This site on archaeal elongation factor 1-beta posed a mixed chemical problem. Its strands and loops presented methionine, isoleucine, leucine and phenylalanine side chains alongside acidic ones, so a binder had to cover nonpolar surface while accommodating negative charge and exposed backbone.

The target sequence was: MARVIVTLKVMPSDPSVDLDKISKEAEKIISDFEGTIMENTKQPIGFGLVALHIKFNMDENKGSTDPIEDLIKQAEGVESVEVIAISRAFG

The starting design, a helical minibinder of 90 residues, was: SNLAALVSPEFLREFREDLERAARRAREAGASARHLYRIVRLYALFMAVVEGDDIGLPEEKRRRYMALIRPLAREYLSGEEVAEIERILN

Here is the predicted structure of the unmutated complex.
Amino acid sequence: MARVIVTLKVMPSDPSVDLDKISKEAEKIISDFEGTIMENTKQPIGFGLVALHIKFNMDENKGSTDPIEDLIKQAEGVESVEVIAISRAFG
Amino acid sequence: SNLAALVSPEFLREFREDLERAARRAREAGASARHLYRIVRLYALFMAVVEGDDIGLPEEKRRRYMALIRPLAREYLSGEEVAEIERILN
């Protein structure tokens, strides 16, 4: 049974947004879908701007990552959520 | 055919440089942080689409990202740059 490894890029709406709060909300959402956080890092993206890169794994049979992305997108202070990597883990 | 095979490394470098210049000009002109984040988002979307097979992006999600790229490109890039992006995405 394969696990899927997904990396999300989460961009805040404003540099003043509390990225730690967004990070905790995103981790809760991912955990609610039975995902396991592998990495959650702040990544400088230039011009004094910072994004979150969140890497997690979940069961391939749990379906699309769309519901996770949509809920994170709705969190306060989130401008966008995009997938920047998907791979399959050992199965 | 893979979109990454249709886009030269030279184009990718120029595209990144063009967006960095657009963001710098916007910041100097007093643009909001949201405006700057949207320019950076355009780059991230484009790279995800171009490298879609390499990063395992599902085709439905790639197509959805392509639809997001077009209006952002029209908003923040020159007509010549938009035309080139449209050529690549079509």

All structures and binding effects described here were computed, and none was measured. A script made each mutant from the best design so far, and every edit was to the binder.

The first mutant was R38L, in helix 2, where the arginine only grazed target E79. It was predicted to be very harmful. The model could no longer place the binder reliably, leaving no new contacts to interpret. Lost attraction to the acidic surface may have mattered, but so faint a contact did not explain so large an effect.

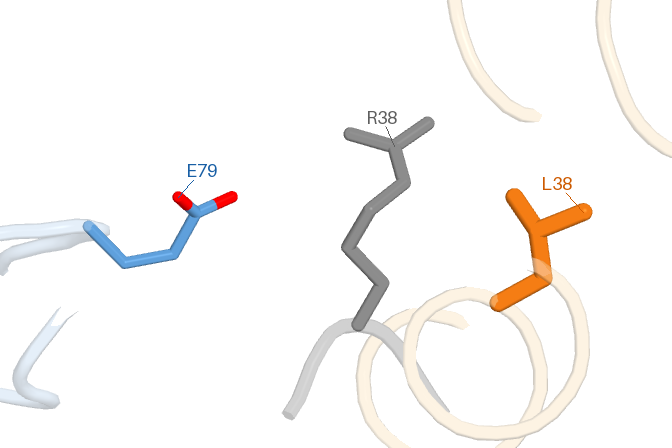
R38L laid onto the earlier design's pose near target E79, with the old side chain gray, the new one orange and target residues blue. Only one of the repeated predictions is pictured each time, with dashes for its possible hydrogen bonds; the description keeps to bonds found in a majority of the models.

R41K changed a helix 2 arginine that lay against target M11, S80 and E82 and formed a salt bridge with E82. By the model, this mutant was far less likely to bind. Its position on the target became uncertain. Lysine kept the positive charge, so arginine's reach or its flat, hydrogen-bonding guanidinium group probably mattered.

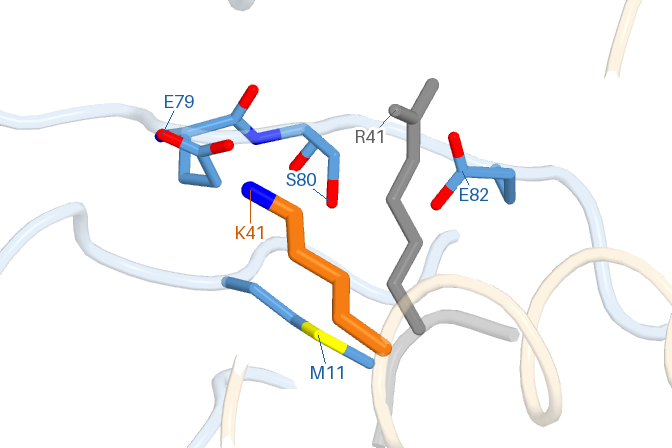
R41K laid onto the earlier design's pose, with target M11, E79, S80 and E82.

Y37F+R41L replaced the same arginine along with a helix 2 tyrosine, which touched target M11, P12, S13, D14, I45 and L49 and hydrogen-bonded to the backbone of V50. The pair was expected to hurt badly. No dependable complex emerged. Both the hydroxyl and the positive charge were gone, and this mutant could not separate their effects.

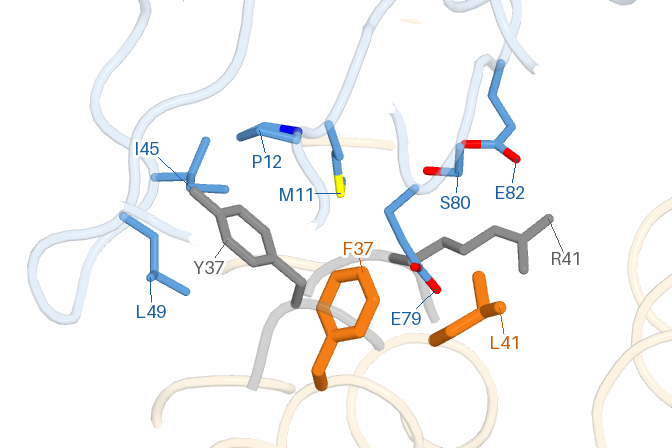
Y37F+R41L laid onto the earlier design's pose, with target residues including M11, I45, L49 and E82.

Y37M exchanged only the tyrosine, with its broad contact around target M11. The edit was predicted to be very harmful, and the binder had no well-defined placement. A flexible methionine, though hydrophobic, probably could not stand in for a flat ring and its hydroxyl.

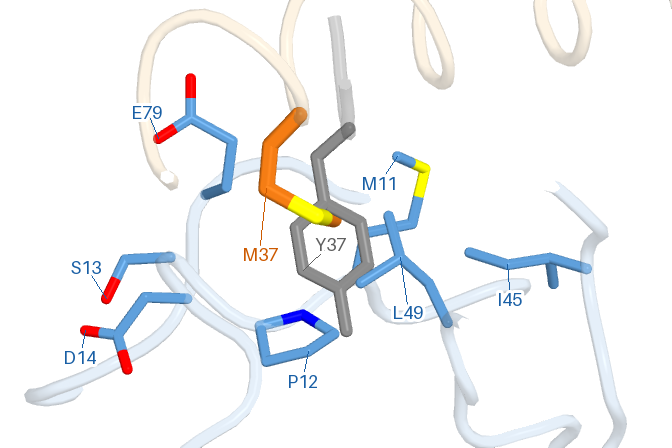
Y37M with target M11, P12, S13, D14, I45, L49 and E79.

R24Q+P58A altered a helix 1 arginine that brushed target F47 and a loop proline that rested on target I86. The model made this mutant much less likely to bind and gave it no trustworthy arrangement. Removing the proline may have loosened the loop, but neither edit was tried alone.

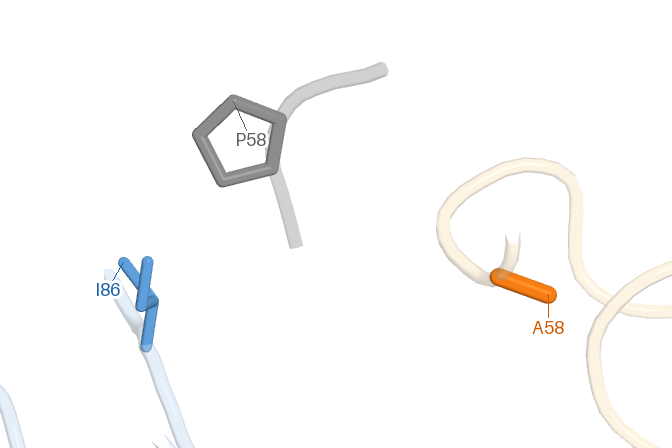
P58A laid onto the earlier design's pose, beside target I86.

G56I+K61N changed a loop glycine that just reached target I86, and a helix 3 lysine that touched target V83 and formed salt bridges with D66 and E69. Together the edits were expected to hurt severely. The modelled complex was unreliable. Lost charge pairing, a crowded loop or both could have been responsible.

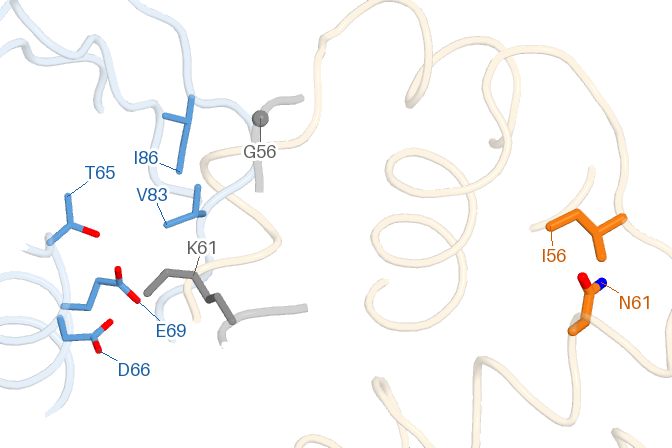
G56I+K61N laid onto the earlier design's pose, with target T65, D66, E69, V83 and I86.

G56R put a long, charged side chain on that glycine near target I86. It was predicted to be very harmful. The binder found no convincing position even with its K61 intact, which suggested that the loop was sensitive in its own right.

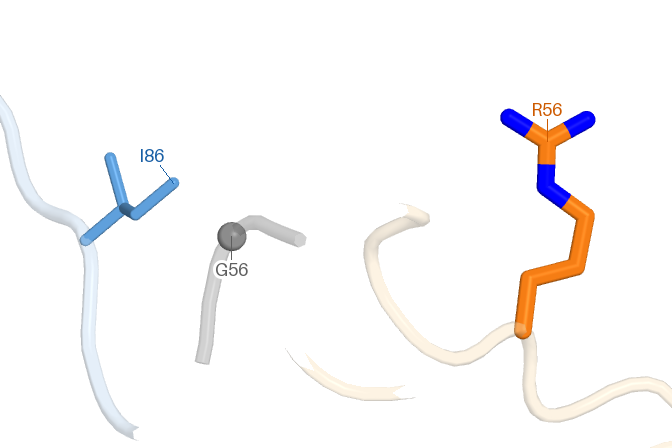
G56R laid onto the earlier design's pose, beside target I86.

E20S+Y37R shortened a helix 1 glutamate that leaned on target F47 and replaced the tyrosine beside target M11. This mutant was far less likely to bind, by the model, and its contacts could not be trusted. Loss of the aromatic ring was a plausible cause, given Y37M, although E20S may have contributed.

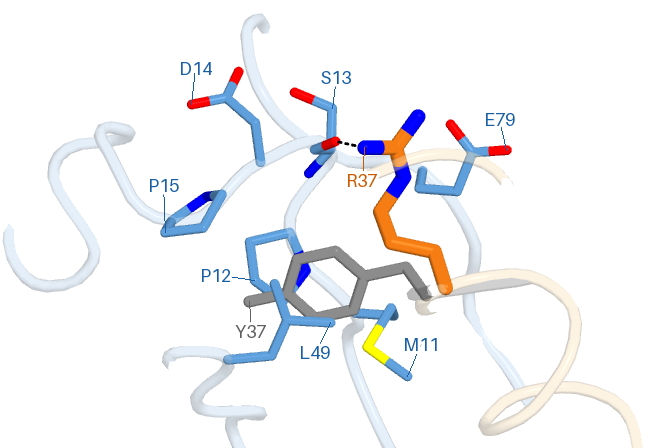
Y37R with target M11, P12, S13, D14, P15, L49 and E79.

Y37R+V40L paired the same tyrosine edit with enlargement of a helix 2 valine that touched target M11 and I45. The combination was expected to hurt greatly. No clear binding arrangement remained. The missing ring could have been enough, so any crowding by leucine stayed unresolved.

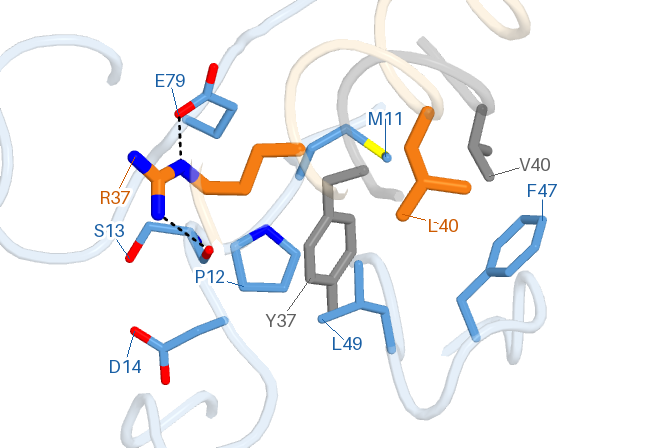
Y37R+V40L with target residues including M11, P12, F47 and L49.

R41Y placed an aromatic ring where arginine had met target M11, S80 and E82. It was predicted to be very harmful, leaving the binder's placement in doubt. Tyrosine offered bulk and a hydrogen-bond donor, but presumably could not make up for the salt bridge.

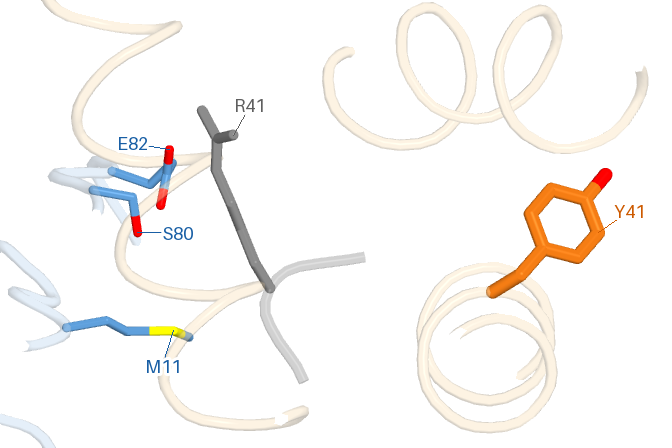
R41Y laid onto the earlier design's pose, with target M11, S80 and E82.

G56A added a methyl group to the loop glycine at the edge of target I86. By the model, binding became much less likely, and no reliable complex formed. Since small and large replacements fared alike, the loop probably needed a backbone conformation that glycine adopts most easily.

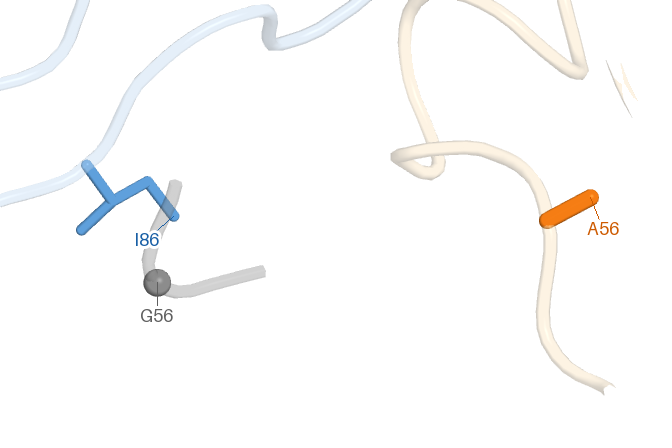
G56A laid onto the earlier design's pose, beside target I86.

R41L, now alone, substituted a nonpolar side chain for the arginine paired with target E82. It was expected to hurt badly, and the model could not settle where the binder sat. As with lysine and tyrosine, the missing guanidinium was the likely cause. This edit was enough to account for the outcome of Y37F+R41L, leaving the effect of Y37F unknown.

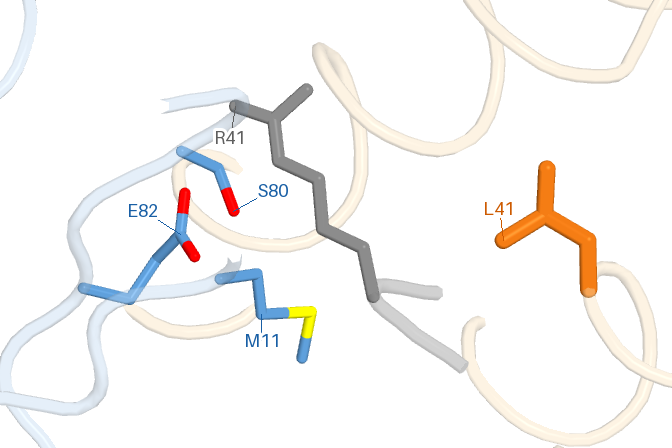
R41L laid onto the earlier design's pose, with target M11, S80 and E82.

V40A trimmed the helix 2 valine that lay against target M11 and I45. It was predicted to be very helpful, and the mutant became the best design so far. The alanine touched target M11 and F47. Binder R16, L19 and I39 also came against F47, while binder R27 stopped leaning on it. The smaller side chain probably let the two helices fit more closely around this target loop.

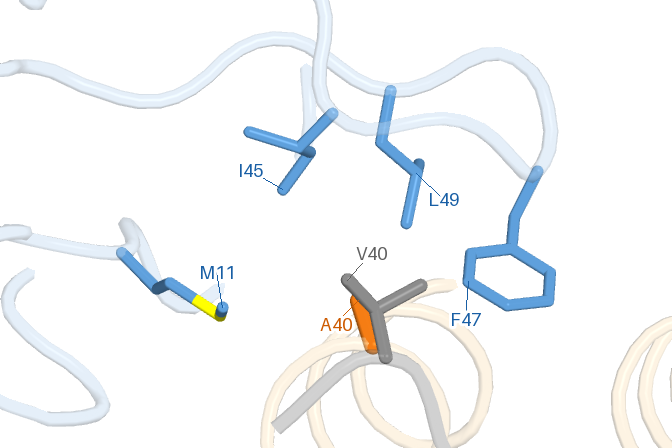
V40A with target M11, I45, F47 and L49.

A48V+I55V was made on top of V40A. In helix 2, the alanine had skimmed target V83, while the isoleucine had touched target I84 and A85 and shared a backbone hydrogen bond with I86. This mutant was more likely to bind, by the model, and both edits were carried forward. Binder V48 now covered target I84, while binder V55 gave up that contact but kept A85 and the hydrogen bond. Redistributing the bulk may have suited the strand better, though neither edit could be credited alone.

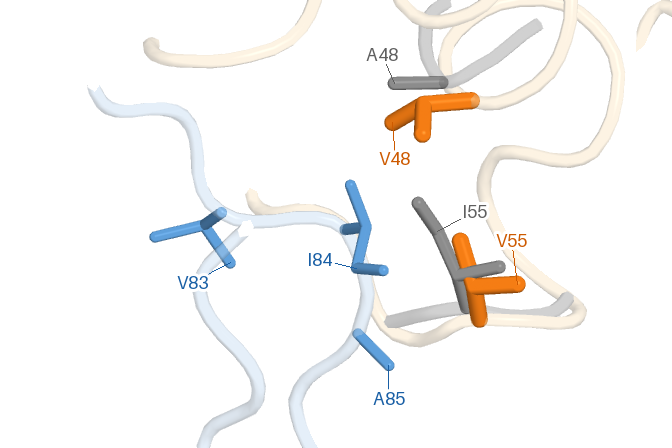
A48V+I55V with target V83, I84 and A85.

E20I put a branched, nonpolar residue in place of the helix 1 glutamate resting on target F47. Compared with the best design so far, it was expected to hurt greatly and was not kept. The isoleucine made no consistent target contact, and binder R16, L36 and A40 lost touch with target F47, L49 and M11, respectively. Branching close to the backbone may have disturbed the fit around the loop, despite the apparent match of a nonpolar side chain to phenylalanine.

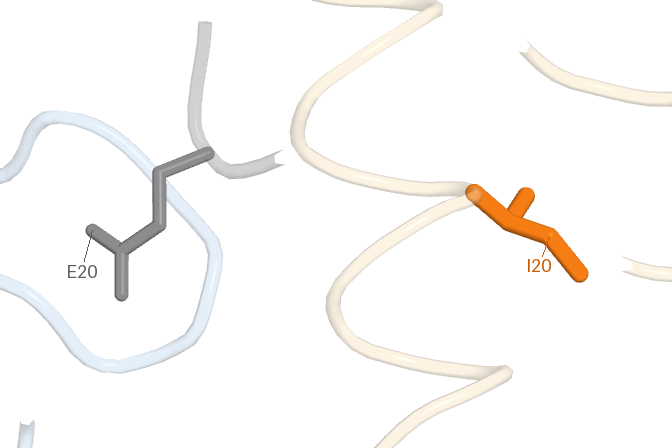
E20I with the old binder laid onto the new pose and no target residue close enough to be drawn.

A44T enlarged a helix 2 alanine that touched target K9. It was predicted to be harmless but no real help, so alanine stayed. Threonine still met K9, while binder R16 lost its contact with target F47. The position apparently had room for a slightly larger side chain, and the R16 contact seemed dispensable.

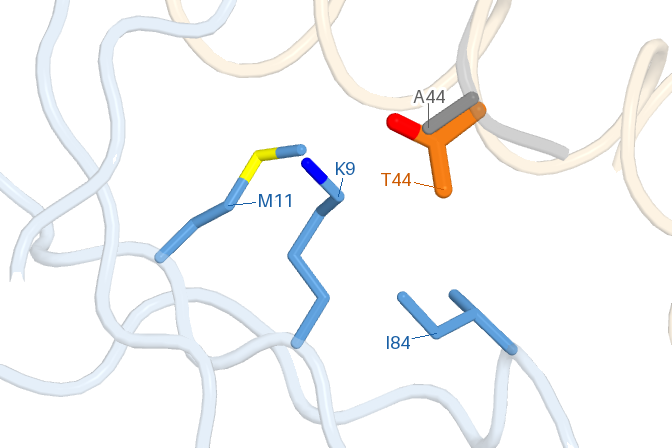
A44T with target K9, M11 and I84.

The best design overall was V40A+A48V+I55V. It was predicted to be far more likely to bind than the start, and its interface was modelled with confidence.

Its sequence was: SNLAALVSPEFLREFREDLERAARRAREAGASARHLYRIARLYALFMVVVEGDDVGLPEEKRRRYMALIRPLAREYLSGEEVAEIERILN

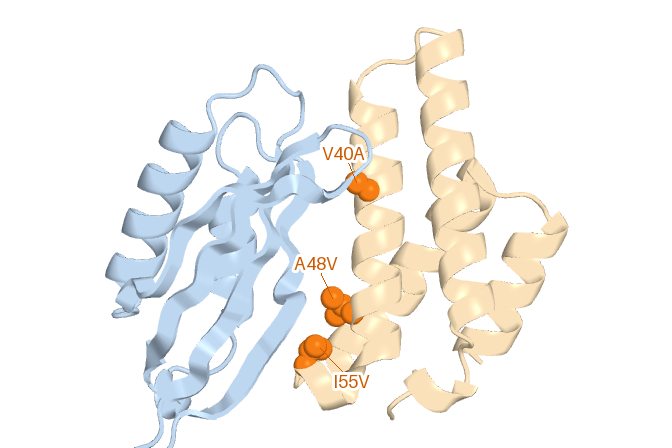
The whole final complex, with the target pale blue, the binder pale orange and the side chains changed by V40A+A48V+I55V as orange spheres.

The predictions favored an interface centred on binder helix 2, with tyrosine at 37 spread over the target surface around M11, arginine at 41 paired with target E82, and a small alanine at 40. Binder L19, E20, A23 and I39 joined that alanine around target F47. Valines at 48 and 55 were favored as a pair against target I84 and A85, and position 44 accepted alanine or threonine. Positive side chains complemented the acidic surface, with binder R34 meeting target E79, binder K61 meeting target D66 and E69, and binder R64 meeting target D66, though none of these was edited alone.

The predictions argued against replacing binder R41, even with lysine, exchanging Y37 for a nonaromatic residue, adding a side chain at G56, or putting leucine at 38. Those edits were all made on the starting design, whose fit may have been easily upset. In the improved design, isoleucine at 20 was also strongly disfavored. Around target F47, the model rewarded leaving room for a close fit, and adding hydrophobic bulk was no substitute.